# A nanobody interface with a bacterial peptidyl-prolyl cis-trans isomerase

The starting design was a 118-residue nanobody (VHH) that sat with its CDR3 in a hydrophobic pocket of a bacterial peptidyl-prolyl cis-trans isomerase, and with CDR1 and CDR2 along the rim. Structures and outcomes were computed, not measured: each verdict reflects how favorably a predicted interface was rated.

Target sequence: MLKTITAAAVLLFASQAVAADLKIEDLEVGTGATATPGSTVTVDYTGWLEDGTKFDSSLDRNDPFTFQLGAGRVIKGWDQGIEGMKEGGVRKLTIPPEMAYGNRAVGGGLIPANSTLIFEVELHDVDK

Starting nanobody: QVQLVEYGGGSVQAGGYLRLSCVASGSTSVLFWVGWYRQAPGKERELVASIYRGGITEYADSVKGRFTISRDNAKNTVYLQMNSLKPEDTAVYYCAALRGPLETSYYWGQGTQVTVSS

Here is the predicted structure of the unmutated complex.
Amino acid sequence: MLKTITAAAVLLFASQAVAADLKIEDLEVGTGATATPGSTVTVDYTGWLEDGTKFDSSLDRNDPFTFQLGAGRVIKGWDQGIEGMKEGGVRKLTIPPEMAYGNRAVGGGLIPANSTLIFEVELHDVDK
Amino acid sequence: QVQLVEYGGGSVQAGGYLRLSCVASGSTSVLFWVGWYRQAPGKERELVASIYRGGITEYADSVKGRFTISRDNAKNTVYLQMNSLKPEDTAVYYCAALRGPLETSYYWGQGTQVTVSS
């Protein structure tokens, strides 16, 4: 008899260490340049509410999003959650309200007040 | 660089109407959010209407039922139709935009004056 299951042990919780509230999961680890504060990065992303409602995606428009990392040009969960990604990588970010929009609703309720946001972010390019 | 330019301001009598336009350039995609703010002399700037890329709109209570925001994506233009204007609607009207939901800094236009006489 052979039961081999298992095991894995739990590497599933590797993302627990970044901040008490921000959850970062590497779905794929990239091999190219590393995104650091001050870099200009280009990503594709999709964003959802916790209930699975999609509220935005760059993929739906074929329009990758470019911004300067660490410059406060995006919500805090993105500036912190994308740092350290390598080109070609994909991360899932679970962002608590205080690192997103806090107690403000956005879009007439498209993103309710106090929403936790879930993103998948694919990093295409880092330009230092 | 997204640039926004407002058009359509002017002077009208109370009860009249105006249509403001906010023309966006420097972006190849539809802006995630566009809002009209106004600032009367001595007052803080306030949001009066906004529209999301998906079509959801918001209005301040003071303009609800009188103002309508809409957009024409082919022209990269957002409109504010202002009906039943009142003297208290007198202000400089500014267009603001976010390219995506994650951005924390607005792009702003230079503003257009609306004056409503009694």

Numbering is sequential along each chain and follows no antibody scheme. At the tip of CDR3, binder L102 reached into the pocket, with P101, E103 and T104 touching the target around it. Salt bridges joined binder R53 to target D56 and binder R99 to target D63, while binder Y52 and E58 met the target loop carrying G107 and G108. All mutations below are in the binder.

## CDR1 and the tip of CDR3

F32Y added a hydroxyl to a CDR1 ring that rested against target D56. The variant ranked lower than the starting design and was dropped. It could not be placed reliably on the target, so there were no contacts to explain the result.

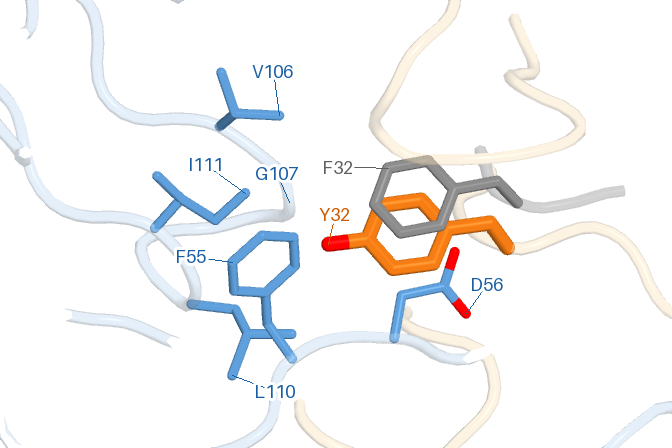
F32Y near target F55, D56, V106 and G107, with the old side chain gray, the new one orange and target residues blue. Dashes in these pictures mark polar contacts in a single prediction; the text follows the consensus of the predictions, so the two can differ.

L102M changed the pocket residue, which touched target Y45, V74, I75, W78 and F119. Predicted affinity rose sharply, making this the best design so far. Methionine kept the backbone hydrogen bond with target I75 and reached F65 in place of F119, though the bond to target Y101 was lost. Binder R99 gained contact with target F65 and a hydrogen bond to the T66 backbone, and binder T104 met target I75. A flexible, unbranched chain may have let the whole loop settle better.

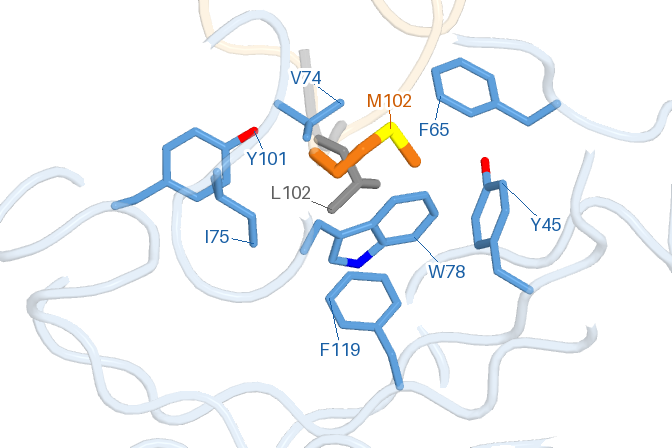
L102M among target Y45, F65, V74, I75, W78 and F119.

G100V put a side chain on a CDR3 glycine that only grazed target Y45. The modelled interface improved, and the mutation was carried forward with L102M. Valine lay against target F65, while binder M102 gave up target F65 and V74 and reached F119. Valine probably filled spare space beside the aromatic wall of the pocket.

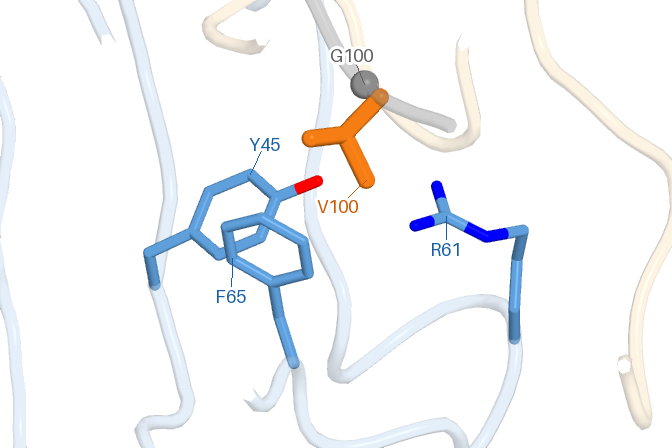
G100V with target Y45, R61 and F65.

## Around the pocket rim

V30R placed a positive charge at a CDR1 position with no consistent target contact. The ranking hardly moved, and valine stayed. Arginine only brushed target D63, forming no salt bridge, and binder S29 stopped packing against that aspartate.

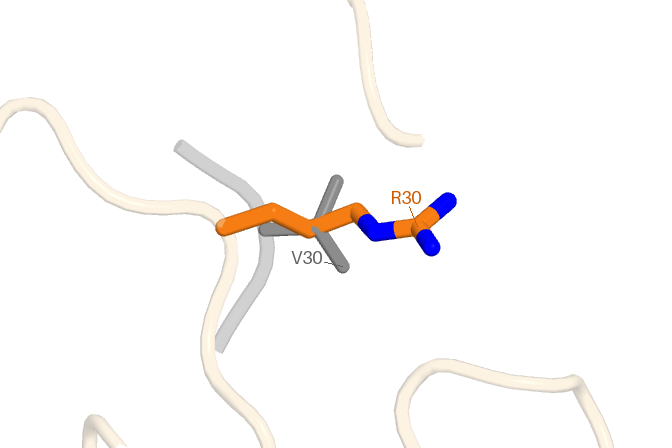
V30R, with no target residue near enough to draw.

E103S shortened a CDR3 glutamate that lay against target F65. This variant was expected to be a much weaker binder. Serine made only glancing contact with target F65, R73 and V74. Binder R99 left target F65 and the T66 backbone for a salt bridge with D63. Glutamate may therefore both cover the ring with its methylene groups and help position R99.

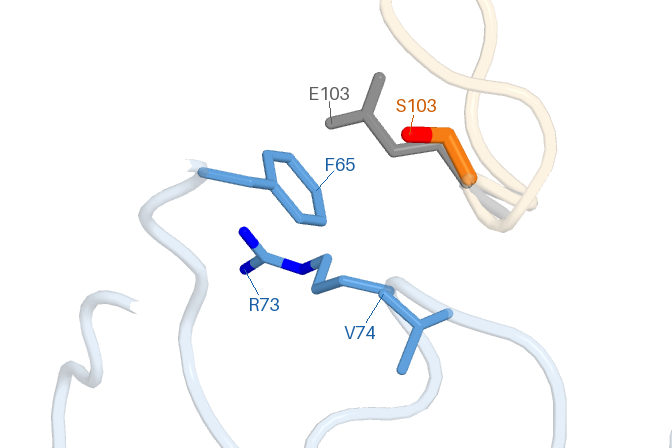
E103S beside target F65, R73 and V74.

F32I replaced the CDR1 phenylalanine, which by now leaned on target V106, with a branched aliphatic residue. The modelled interface deteriorated badly. Isoleucine scarcely reached target D56, and new contacts from binder Y52 to the target F55 backbone and from binder T104 to target R73 did not compensate. Together with F32Y, this suggests that the site suits a flat ring with no polar tip.

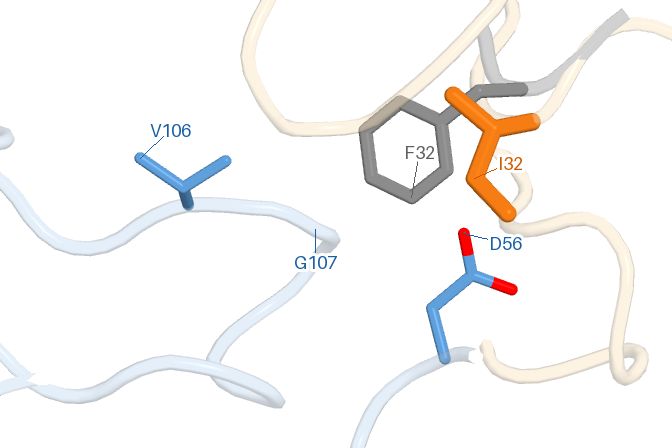
F32I with target D56, V106 and G107.

Y52Q exchanged a CDR2 ring lying on target G107 for a flexible amide. Predicted affinity fell steeply. Glutamine hydrogen-bonded to the target G107 backbone and touched L110, but binder S29 and E103 lost their packing and R99 lost its bond to target T66. Glycine leaves the backbone exposed for a ring to lie on, and that support may have steadied the whole pose.

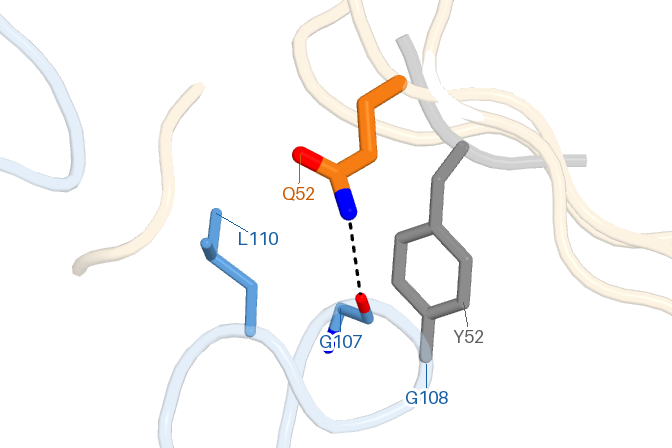
Y52Q next to target G107, G108 and L110.

E103A trimmed the glutamate on target F65 to a methyl group. It ranked far below the best design so far, still L102M+G100V. Alanine only skimmed target R73 and V74, and binder R99 again traded target F65 and T66 for D63. CDR2 gained contacts with target V106 and G108, but these apparently could not offset the disruption in CDR3.

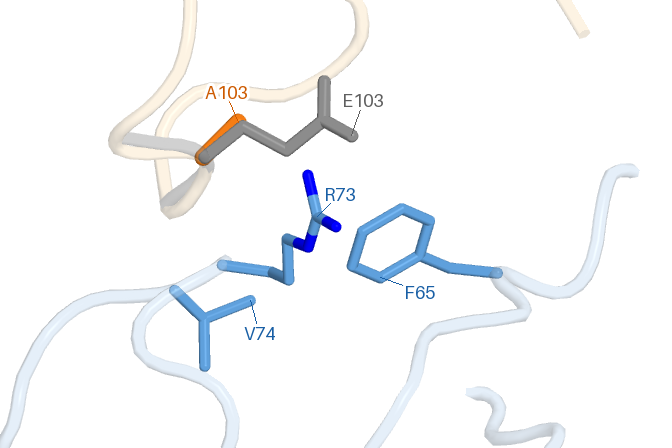
E103A beside target F65, R73 and V74.

W33G removed a bulky CDR1 tryptophan that had no lasting contact with the target. The variant ranked higher, so L102M+G100V+W33G became the best design so far. Glycine made no steady contact either, but binder F32 now reached target G107 and binder T104 rested against target R73. The benefit was probably indirect, with extra room or backbone freedom letting other residues fit more closely.

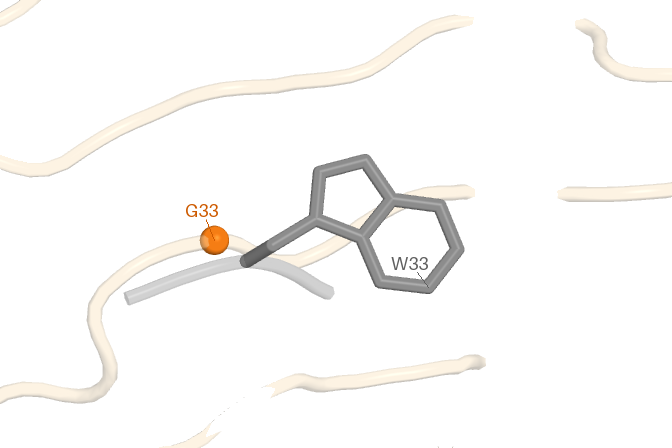
W33G, with no target residue close enough to appear.

I56L moved the branch point of a CDR2 side chain that touched target G108. Predicted affinity was essentially unchanged, and isoleucine was retained. Leucine contacted target L110 instead, seemingly an even trade.

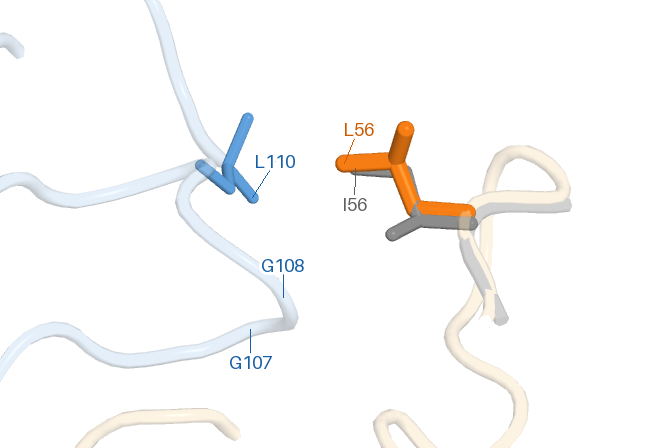
I56L near target G107, G108 and L110.

## CDR3 and the pocket walls

M102L restored the original leucine where methionine now touched target Y45, I75, W78 and F119. The reversion ranked lower. Leucine kept both backbone hydrogen bonds and contacted target Y45, F65, V74, W78 and F119, but binder V100, P101 and T104 lost their packing against target Y45, F55 and R73, respectively. Methionine was thus preferred in both backgrounds, probably for how it let neighboring residues sit.

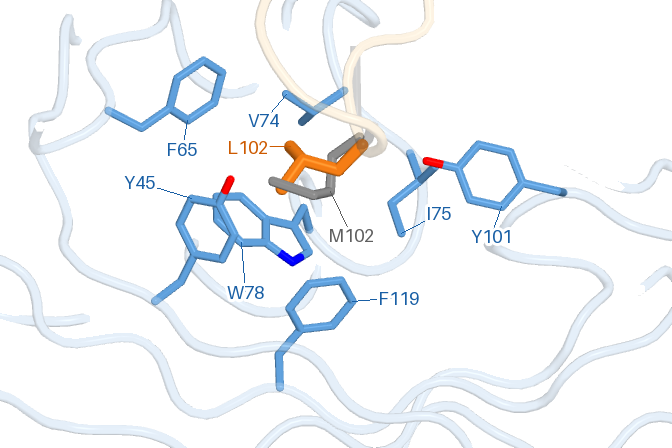
M102L among target Y45, F65, V74, I75, W78 and F119.

E103R reversed the charge of the residue on target F65 while keeping a long side chain. The result was expected to be a weaker binder. Arginine still covered F65, yet binder R99 once more moved from target F65 and T66 to D63, and binder F32 lost target V106. Length alone seemed insufficient, and the negative charge may help hold R99 in place.

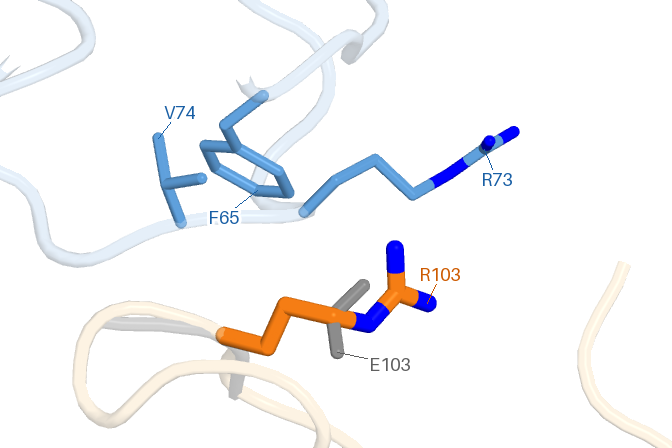
E103R beside target F65, R73 and V74.

P101L replaced a proline that sat against target F55 and D56, its backbone hydrogen-bonded to target Y101. Predicted affinity fell. Leucine kept that bond and touched target F55, Y101, V106 and I111, but left D56, while binder F32 lost its contact with V106. The larger side chain may have competed with F32, or the loop may have needed the rigidity of proline.

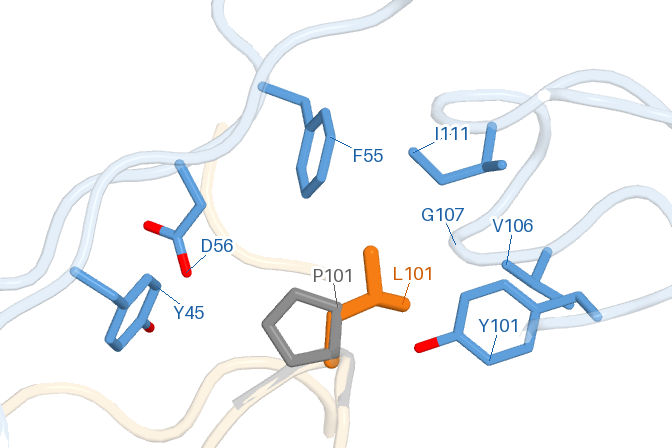
P101L with target F55, D56, Y101, V106 and I111.

## The flanks of the pocket

I56R introduced a long, charged side chain where isoleucine met target G108. The modelled interface was about as good as before, and the mutation was not kept. Like leucine, arginine shifted to target L110, suggesting a tolerant position where a charge can remain in solvent.

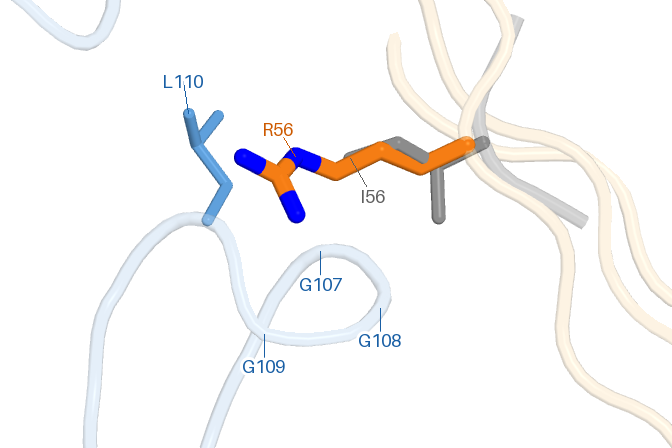
I56R near target G107, G108, G109 and L110.

S29K lengthened a CDR1 serine that touched and hydrogen-bonded to target D63. It ranked about level with the best design so far, which stayed as it was. Lysine still lay against D63 but bonded to the backbone of target N62. No salt bridge formed, and one hydrogen bond apparently stood in for another.

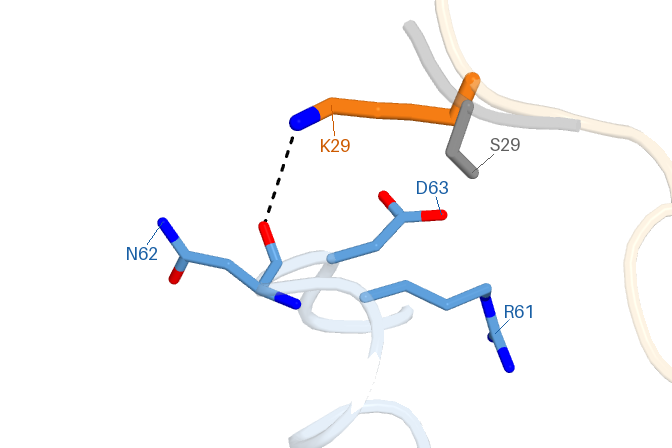
S29K with target R61, N62 and D63.

E103D kept the negative charge of the glutamate on target F65 but removed one methylene group. The modelled interface deteriorated. Aspartate barely reached target F65 and R73, with no contact changes elsewhere. Taken with the serine, alanine and arginine variants, this suggests that the position needs both reach and negative charge.

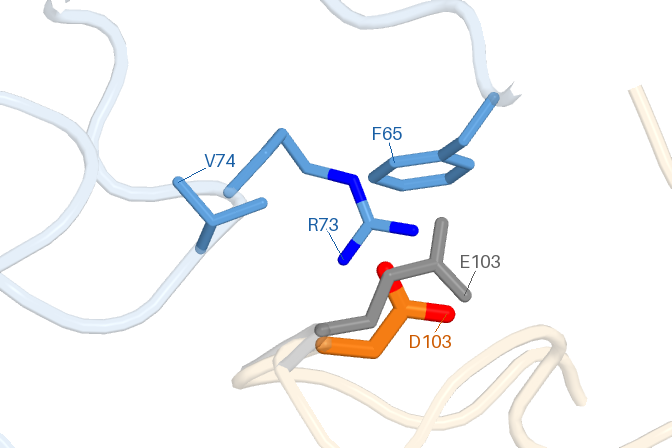
E103D beside target F65, R73 and V74.

## The whole interface

The best design overall was W33G+G100V+L102M. It ranked far above the start, and its interface was predicted with confidence.

Final nanobody: QVQLVEYGGGSVQAGGYLRLSCVASGSTSVLFGVGWYRQAPGKERELVASIYRGGITEYADSVKGRFTISRDNAKNTVYLQMNSLKPEDTAVYYCAALRVPMETSYYWGQGTQVTVSS

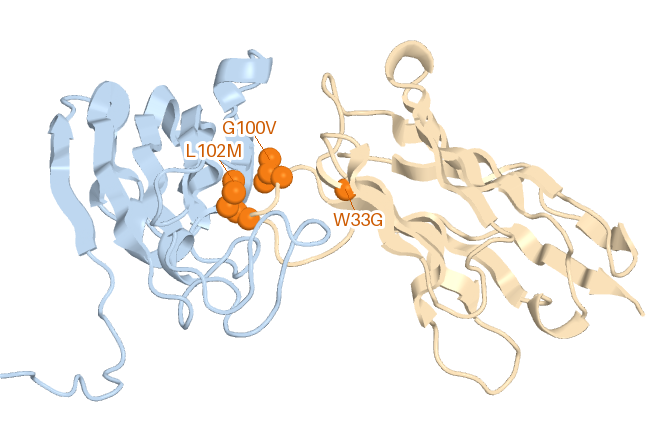
The final complex, with the target pale blue, the binder pale orange and side chains that differ from the start as orange spheres.

The predictions favored an interface carried mainly by CDR3. That meant methionine at binder position 102 among target Y45, I75, W78 and F119, valine at 100 against target Y45 and F65, proline at 101, and glutamate at 103 across target F65. Hydrogen bonds from binder R99, M102 and T104 tied this loop to the target backbone. On the rim, the predictions preferred the rings of binder F32 and Y52 against the target loop around G107, and glycine over tryptophan at binder position 33. Binder positions 29, 30 and 56 accepted the substitutions tried, without gain.

The changes to avoid, on these predictions, were shortening binder E103 or reversing its charge, removing the ring at 32 or 52, adding a hydroxyl at 32, and placing leucine at 101 or 102. New contacts at a mutated residue often failed to help when other binder residues lost theirs.